# Mutations across the helix 3 and helix 4 interface of a minibinder

The target was an anti-sigma factor antagonist from Thermoleophilia, possibly a single domain of the full protein.

Target sequence: MALNVSSERRGDVLVLALTGELDIYTVPSFRETVDRLAKDEPGIMLDLEAVSLIDSSGLGALVSLANQVGERDGQLGLLCPQQSLRRVFEITGLRRAFTFGTTFDELTAAMDRTREGTSNPA

Starting minibinder sequence: SSARKKVQRALRLLRENGVDVSGFDEEKLVEKFEENADSGYKLLFEQIKKVMSYSEALKFIARFIQMPD

Predicted structure:
Amino acid sequence: MALNVSSERRGDVLVLALTGELDIYTVPSFRETVDRLAKDEPGIMLDLEAVSLIDSSGLGALVSLANQVGERDGQLGLLCPQQSLRRVFEITGLRRAFTFGTTFDELTAAMDRTREGTSNPA
Amino acid sequence: SSARKKVQRALRLLRENGVDVSGFDEEKLVEKFEENADSGYKLLFEQIKKVMSYSEALKFIARFIQMPD
């Protein structure tokens, strides 16, 4: 199977776990699935632990998603435990385009730091 | 060496796709990969950007980084 997407709500974020390859063949179904599951979500985590390949089309799809989420004042985080995938983002200059973590807790903390907090006034 | 084999593999793949690699500094690439992998990939990316569009360079480097050794 080329790409499978499963979802789980964890606290205030929707976690989308990807398994397989995110490439020119799977990007259309990835976009459709994310639109269906997460278009109104204020916080989305993409779990890339089981992703075996991201090609240039996949990288573009992630940038596009980050822009779409940002346009609605949401947050997107990438859970990326694999060094080889992190290296792709670093070498291509995309590391700073996303909020990353290697564990759920690390990513949650990173997403909290980048979001301008809104607290209810007492 | 493992670094030299990796560099030679990259140059072979580029040549097979019609890319002129005659201007690449093979020995410097080997040196950078021996130093650490990120230094090697970074120099390689800079060199391929000189001989192809950014889009094509991105396509190559992302694929090459993810190849099994």
């Amino acid at each position: 199977m080329a790409l499978n997407v499963s979802s789980e709500r964890r606290g205030d974020v929707l976690v989308l776990a990807l398994t397989g390859e995110l490439d020119i063949y799977t990007v259309p179904s990835f976009r459709e699935t994310v639109d269906r599951l997460a278009k109104d979500e204020p916080g989305i985590m993409l779990d890339l632990e089981a992703v075996s390949l991201i090609d240039s089309s996949g990288l573009g799809a992630l940038v596009s998603l980050a822009n779409q989420v940002g346009e609605r004042d949401g947050q997107l985080g990438l859970l990326c435990p694999q060094q080889s995938l992190r290296r792709v983002f670093e070498i291509t200059g995309l590391r700073r385009a996303f909020t990353f973590g290697t564990t759920f807790d690390e990513l949650t903390a990173a997403m909290d730091r980048t979001r301008e907090g809104t607290s209810n006034p007492a | 060496s493992s670094a030299r084999k990796k560099v030679q593999r990259a140059l072979r793949l580029l040549r097979e796709n019609g890319v002129d690699v005659s201007g690449f500094d093979e020995e410097k690439l080997v040196e950078k990969f021996e130093e650490n992998a990120d230094s090697g990939y970074k120099l390689l990316f800079e060199q391929i950007k000189k001989v192809m569009s950014y889009s094509e360079a991105l396509k190559f480097i992302a694929r090459f980084i993810q190849m099994p050794d």

The structures and the binding effects described here were all computed, not measured, and may be wrong.

## Helix 3 over R87 and I91

The first variant carried three mutations on the binder's helix 3: A to V at position 37, Y to H at position 41 and F to A at position 45. It was assessed for binding to the target against the starting design, which served as the first baseline, and was predicted to bind far less strongly. In the baseline, binder Y41 lay against target R87 and I91, F45 covered I91, and A37 only grazed R87. The model could not place the variant on the target with confidence, so no new contacts could be read. A likely reason is the loss of hydrophobic surface over I91, since alanine is much smaller than phenylalanine, but the three mutations were not separated. The baseline was unchanged.

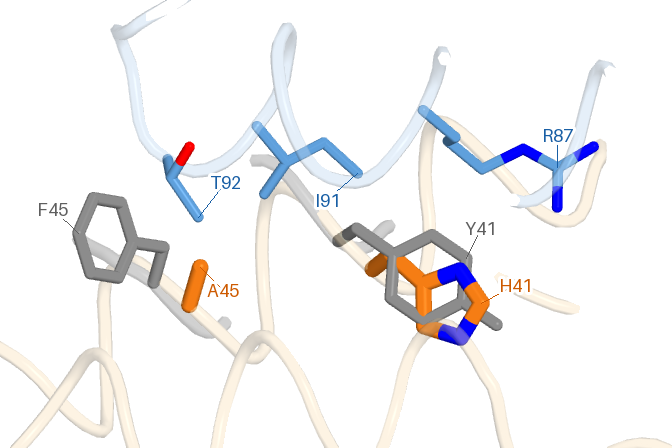
Y to H at position 41 and F to A at position 45, with the old side chains in gray, the new ones in orange and target residues R87, I91 and T92 in blue. These views use one predicted model apiece and draw its polar contacts as dashes; a bond that most other predictions lack is treated as absent in the text.

The next variant had one mutation, K to L at position 42, also on helix 3. Its predicted interface with the target was likely worse than that of the baseline, which was therefore kept. Binder K42 had made only slight contact with target I91, whereas L42 rested against it more fully. The added hydrophobic contact thus did not translate into a better prediction. Leucine lacks lysine's positive charge, and that loss may have mattered, although the baseline model showed no charged partner for K42.

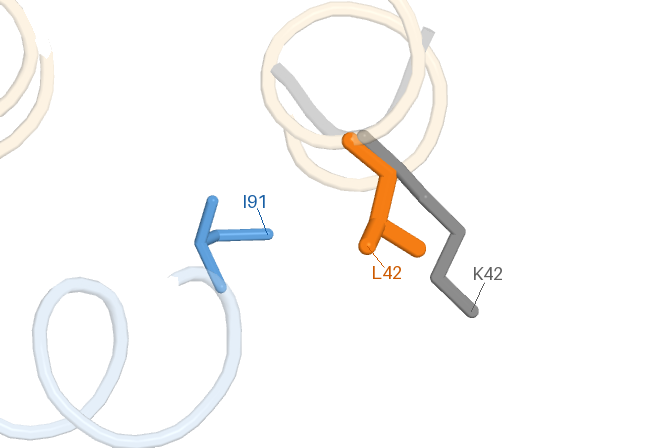
K to L at position 42, shown with target residue I91.

## Helix 3 and the I54 loop

Two mutations were then combined: Y to W at position 41 on helix 3 and Q to L at position 66 near the end of helix 4. With both applied, binding to the target was presumably much reduced, and the baseline stood. Binder Q66 had made a side-chain hydrogen bond to the backbone of target I54, in a loop, while also lying against L53 and V88. Y41 had covered R87 and I91. The variant's placement was too uncertain to show what replaced these contacts. Leucine cannot form the hydrogen bond that glutamine made, which may explain part of the loss, but the contribution of W41 remained unknown.

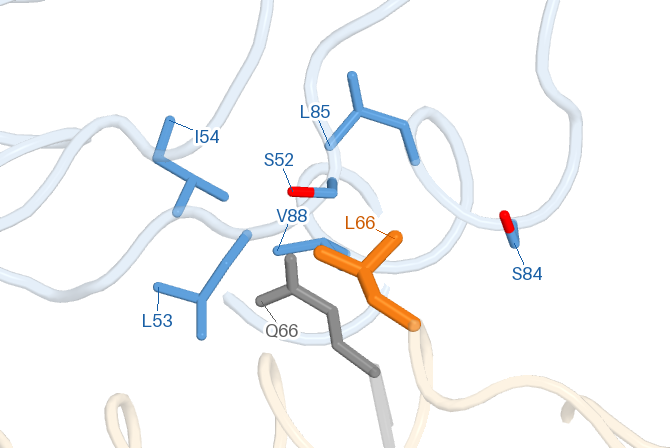
Q to L at position 66, shown with target residues S52, L53, I54, S84, L85 and V88.

The following variant paired F to W at position 45 on helix 3 with Q to E at position 66 on helix 4. Its binding to the target was predicted to be much weaker than the baseline's, so neither mutation was carried forward. In the baseline, F45 sat against target I91, and Q66 combined its hydrogen bond to the I54 backbone with contacts to L53 and V88. No reliable arrangement emerged for the variant. Glutamate is close to glutamine in size but normally carries a negative charge, which is probably unwelcome beside the hydrophobic L53 and V88. The larger tryptophan could equally have contributed.

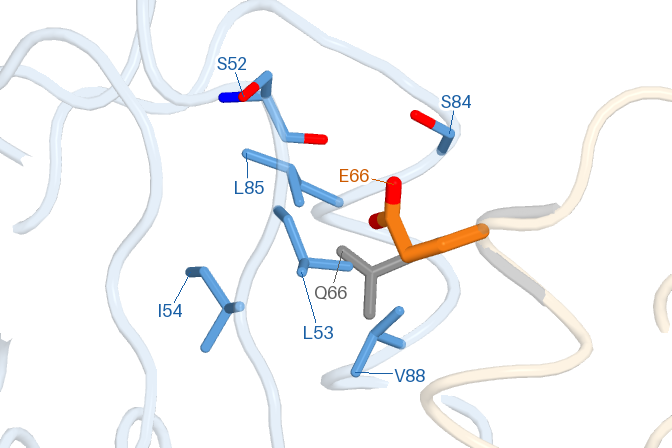
Q to E at position 66, laid onto the earlier design's pose, with target residues S52, L53, I54, S84, L85 and V88.

Three helix 3 positions changed together in the next variant: D to Y at position 38, Y to Q at position 41 and K to A at position 42. The predicted interface was likely far worse than that of the baseline, which was retained. Binder D38 had formed a salt bridge with target R87, Y41 had lain against R87 and I91, and K42 had brushed I91. None of the three replacements could be assigned a dependable contact. The clearest chemical change was at position 38, where tyrosine has no negative charge with which to pair with R87. This is only one candidate cause among three mutations.

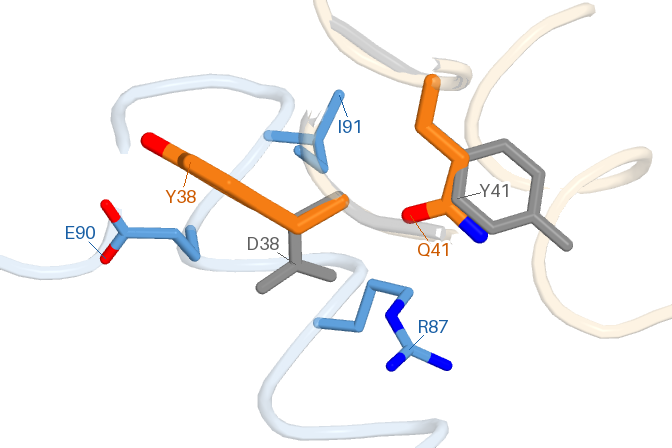
D to Y at position 38 and Y to Q at position 41, laid onto the earlier design's pose, with target residues R87, E90 and I91.

On helix 4, I to Q at position 61 was joined by Q to F at position 66. With these applied, binding to the target was presumably reduced by a large margin, leaving the baseline as it was. I61 had made light contact with target I91 and T92, while Q66 had held the I54 backbone through its side chain and covered L53 and V88. The variant could not be positioned confidently. Phenylalanine offers more hydrophobic surface than glutamine but cannot make its side-chain hydrogen bond, a plausible reason for the poor prediction. The effect of the polar Q61 was not isolated.

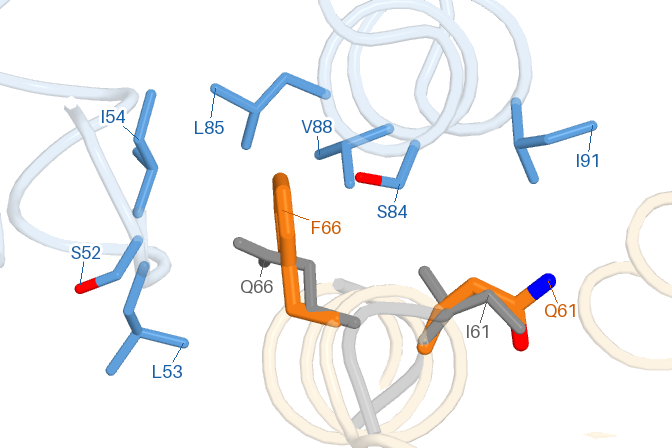
Q to F at position 66 and I to Q at position 61, laid onto the earlier design's pose, with target residues S52, L53, I54, S84, L85, V88 and I91.

## Along both binding helices

The next variant changed D to N at position 38 on helix 3, and I to V at position 61 and A to P at position 62 on helix 4. It was predicted to bind the target less strongly than the baseline, so the baseline remained in place. D38 had held its salt bridge with target R87, I61 had touched I91 and T92 lightly, and A62 had done the same with L59 and V88. The new contacts could not be read with confidence. Proline within a helix tends to disturb it, so P62 may have been costly. Asparagine's lack of charge at position 38 could not be ruled out as a cause either.

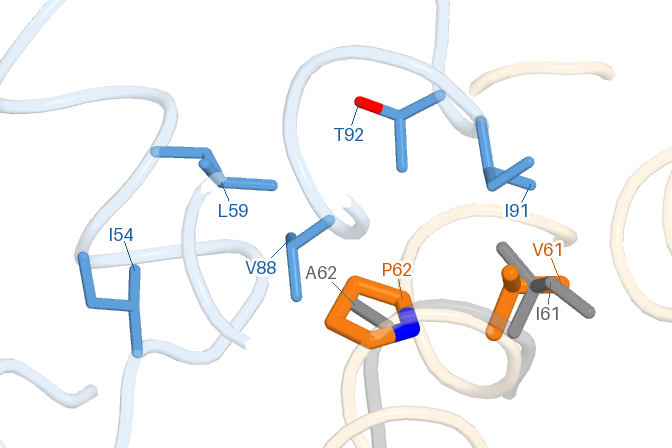
A to P at position 62 and I to V at position 61, shown with target residues I54, L59, V88, I91 and T92.

K to D at position 42 on helix 3 was then combined with I to L at position 65 on helix 4. The predicted interface was likely much worse than the baseline's, and the baseline was kept. Binder I65 had been a broad hydrophobic contact, reaching target R87, V88 and I91, while K42 had only skimmed I91. The variant gave no trustworthy placement from which to compare them. Position 42 went from positive to negative near the acidic target residue E90, so repulsion is a reasonable suspicion. Whether leucine at position 65 was also harmful could not be told from this pair.

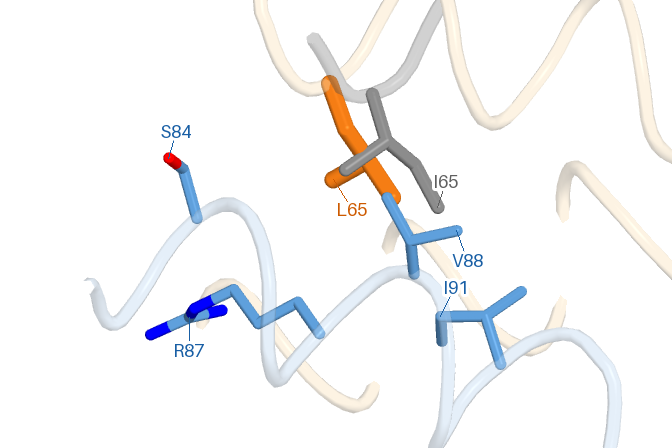
I to L at position 65, shown with target residues S84, R87, V88 and I91.

## From the T92 end to I91

Two positions without steady target contact were changed next: I to M at position 48 on helix 3 and F to I at position 64 on helix 4. With both applied, binding to the target was presumably enhanced, and the variant became the new baseline. M48 and I64 still made no steady contact with the target. The only recorded difference at the interface was a loss, as binder L58 no longer rested against target T92. The contacts therefore did not explain the gain, and the two mutations were not tested apart.

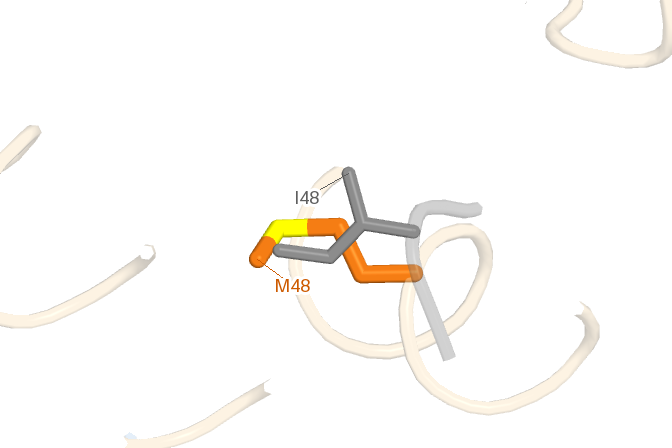
I to M at position 48, with no target residue close enough to be drawn.

The next variant combined Q to M at position 47 on helix 3 with L to M at position 58 and A to V at position 62 on helix 4. Its binding to the target was predicted to be stronger than the baseline's, and all three mutations were carried forward. Position 47 had no steady target contact before or after. L58 had sat against target S56 and L59, whereas M58 lay against T92. A62 had lightly touched I54, L59 and V88, whereas V62 rested firmly on D55 and V88. Unchanged K42 also gained a salt bridge with E90. Valine's larger hydrophobic side chain probably helped against V88, though the gain belonged to the set of three.

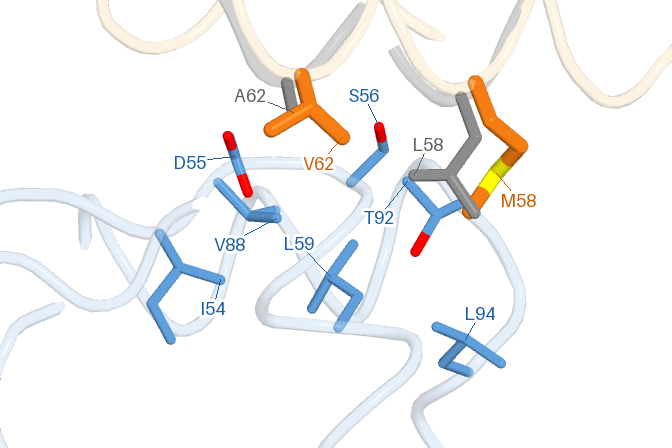
A to V at position 62 and L to M at position 58, shown with target residues I54, D55, S56, L59, V88, T92 and L94.

Three mutations followed: A to I at position 37 and F to M at position 45 on helix 3, and I to V at position 61 on helix 4. The predicted interface with the target was likely far worse than that of the baseline, which was not replaced. Here the new contacts could be read. I37 lay against target R87, which A37 had only grazed, and V61 rested on I91 more fully than I61 had. M45, however, lost the steady contact that F45 had made with I91. Losing that aromatic contact is the most visible explanation, but the mutations were never separated.

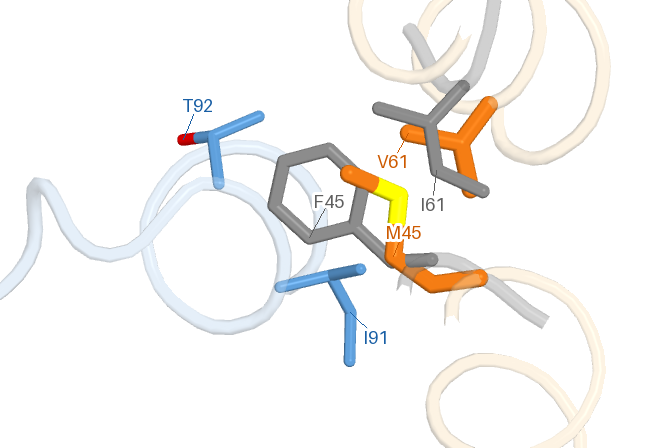
I to V at position 61 and F to M at position 45, shown with target residues I91 and T92.

## The I54–D55 loop and V88

On helix 4, V to S at position 62 was combined with Q to V at position 66. With these applied, binding to the target was presumably greatly reduced, and the baseline stayed the same. V62 had covered target D55 and V88, and Q66 had made its side-chain hydrogen bond to the I54 backbone while resting against V88. The model gave no firm position for the variant. Serine is smaller and more polar than valine, while valine at position 66 cannot replace glutamine's hydrogen bond. Either change might account for the loss.

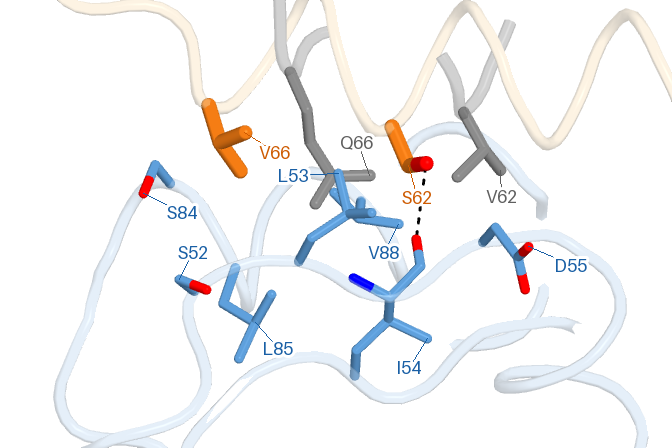
V to S at position 62 and Q to V at position 66, shown with target residues S52, L53, I54, D55, S84, L85 and V88.

Position 66 was next changed alone, from Q to K. This variant was predicted to bind the target far less strongly than the baseline, which was retained. Because nothing else differed, the predicted loss could be assigned to this mutation. Q66 had contributed both the hydrogen bond to the I54 backbone and contact with V88, and no confident replacement for either was modelled. Lysine is longer and positively charged, so it was probably a poor fit for a site that joins a neutral polar contact to a hydrophobic one.

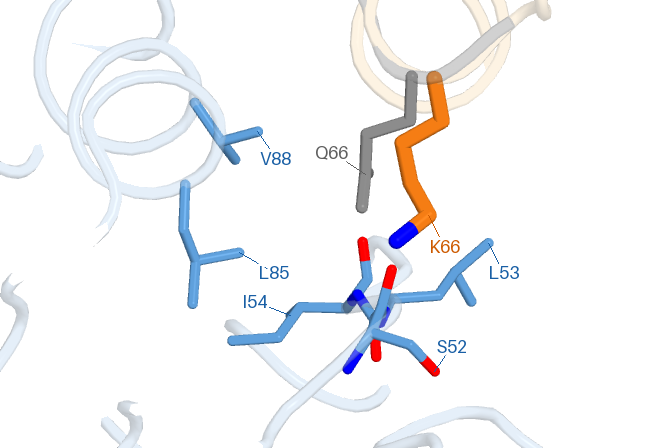
Q to K at position 66, laid onto the earlier design's pose, with target residues S52, L53, I54, L85 and V88.

The next pair was F to L at position 45 on helix 3 and V to K at position 62 on helix 4. The predicted interface was likely much worse than that of the baseline, so neither change was kept. F45 had covered target I91, and V62 had rested on D55 and V88. The variant's contacts could not be determined reliably. Lysine might have been expected to suit the acidic D55, but its charge was probably poorly matched to V88. Leucine also removed the aromatic ring at position 45, and the two effects could not be divided.

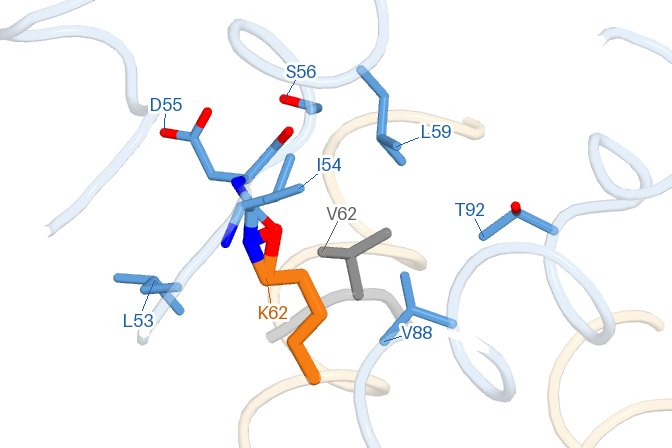
V to K at position 62, shown with target residues L53, I54, D55, S56, L59, V88 and T92.

## The R87 edge

A single mutation on helix 3 came next, A to L at position 37. With it applied, binding to the target was presumably enhanced, and this variant became the new baseline. A37 had made only slight contact with target R87, whereas L37 lay firmly against it. The longer side chain probably covered more of the arginine, and since no other residue changed, the predicted gain could be credited to this mutation.

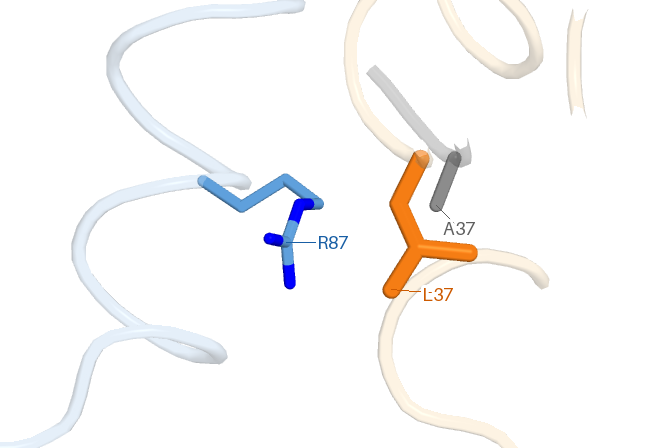
A to L at position 37, shown with target residue R87.

## Helix 1 and the start of helix 4

Q to E at position 8 altered helix 1, away from the binding helices. The variant was predicted to bind the target about as strongly as the baseline, which was left unchanged. Neither Q8 nor E8 made steady contact with the target, which fits the absence of a clear effect from the added negative charge.

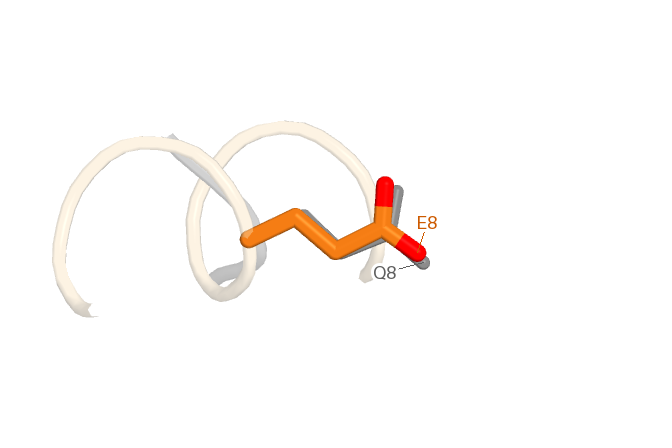
Q to E at position 8, with no target residue close enough to be drawn.

Another helix 1 mutation, L to Y at position 13, was tested alone. The predicted interface was likely equal in quality to that of the baseline, and the mutation was not carried forward. Neither side chain reached the target steadily, so the larger aromatic ring of tyrosine brought no new contact.

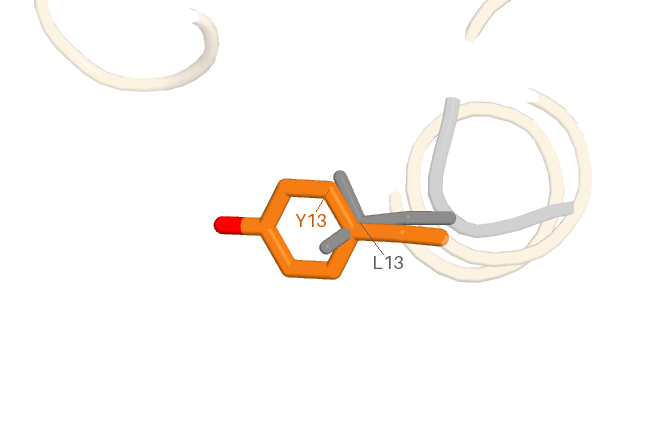
L to Y at position 13, with no target residue close enough to be drawn.

A further variant joined A to P at position 3 and Q to E at position 8, both on helix 1, with S to A at position 55 on helix 4. With all three applied, binding to the target was presumably maintained, and the baseline was again kept. None of these positions had steady target contact before or after mutation, which is consistent with the similar prediction.

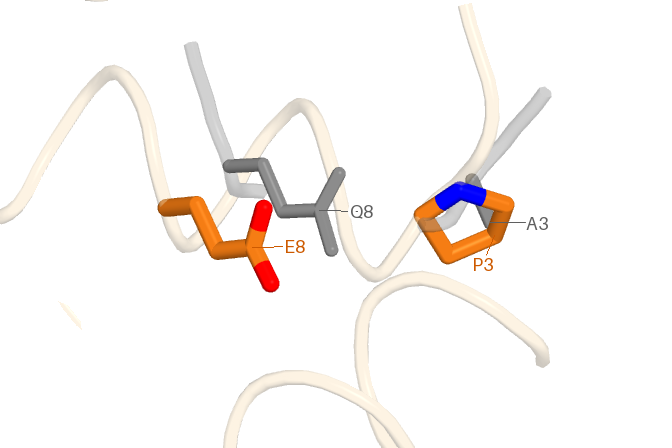
A to P at position 3 and Q to E at position 8, with no target residue close enough to be drawn.

## The complete interface

The best design was the baseline established by A to L at position 37. It also carried the earlier mutations I to M at position 48, F to I at position 64, Q to M at position 47, L to M at position 58 and A to V at position 62. Its binding was predicted to be far stronger than that of the starting design.

Final minibinder sequence: SSARKKVQRALRLLRENGVDVSGFDEEKLVEKFEENLDSGYKLLFEMMKKVMSYSEAMKFIVRIIQMPD

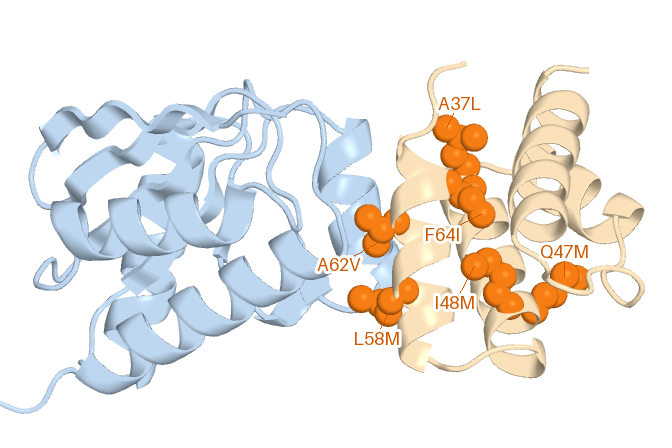
The whole final complex, with the target in pale blue, the binder in pale orange and the side chains that differ from the start as orange spheres.

## What this target wants from a binder

The predictions favored a binder that presents helices 3 and 4 to a mixed surface of hydrophobic and charged target residues. Around target R87, they favored a leucine at binder position 37, the one gain traced to a single mutation. Valine and isoleucine there appeared only in losing combinations, so they were not individually excluded. An acid at position 38 was modelled in a salt bridge with R87. Both variants that removed it were predicted to be weaker, but each contained other changes.

Over target I91, the favored residues were aromatic Y41 and F45, supported by I65. Every variant that changed one of them was predicted to be much weaker, though always alongside another mutation. Position 42 suited lysine, which paired with E90 in the final model. Leucine alone was predicted to be worse there, and alanine and aspartate occurred only in losing combinations.

Near target T92, D55 and V88, methionine at position 58 and valine at position 62 were favored as part of a successful set. Proline, serine and lysine at position 62 all came with weaker predictions, again in company, so a compact hydrophobic side chain looks the safer choice.

The most consistent preference was for glutamine at position 66, where a neutral polar side chain could bond to the I54 backbone and still lie against V88. Leucine, glutamate, phenylalanine, valine and lysine all coincided with large predicted losses, and lysine did so alone. The predictions therefore advise against purely hydrophobic or charged replacements there.

Away from the interface, the tested helix 1 changes made little predicted difference. Positions 48 and 64 were a reminder that residues without steady target contact may still matter, for reasons the contacts did not reveal.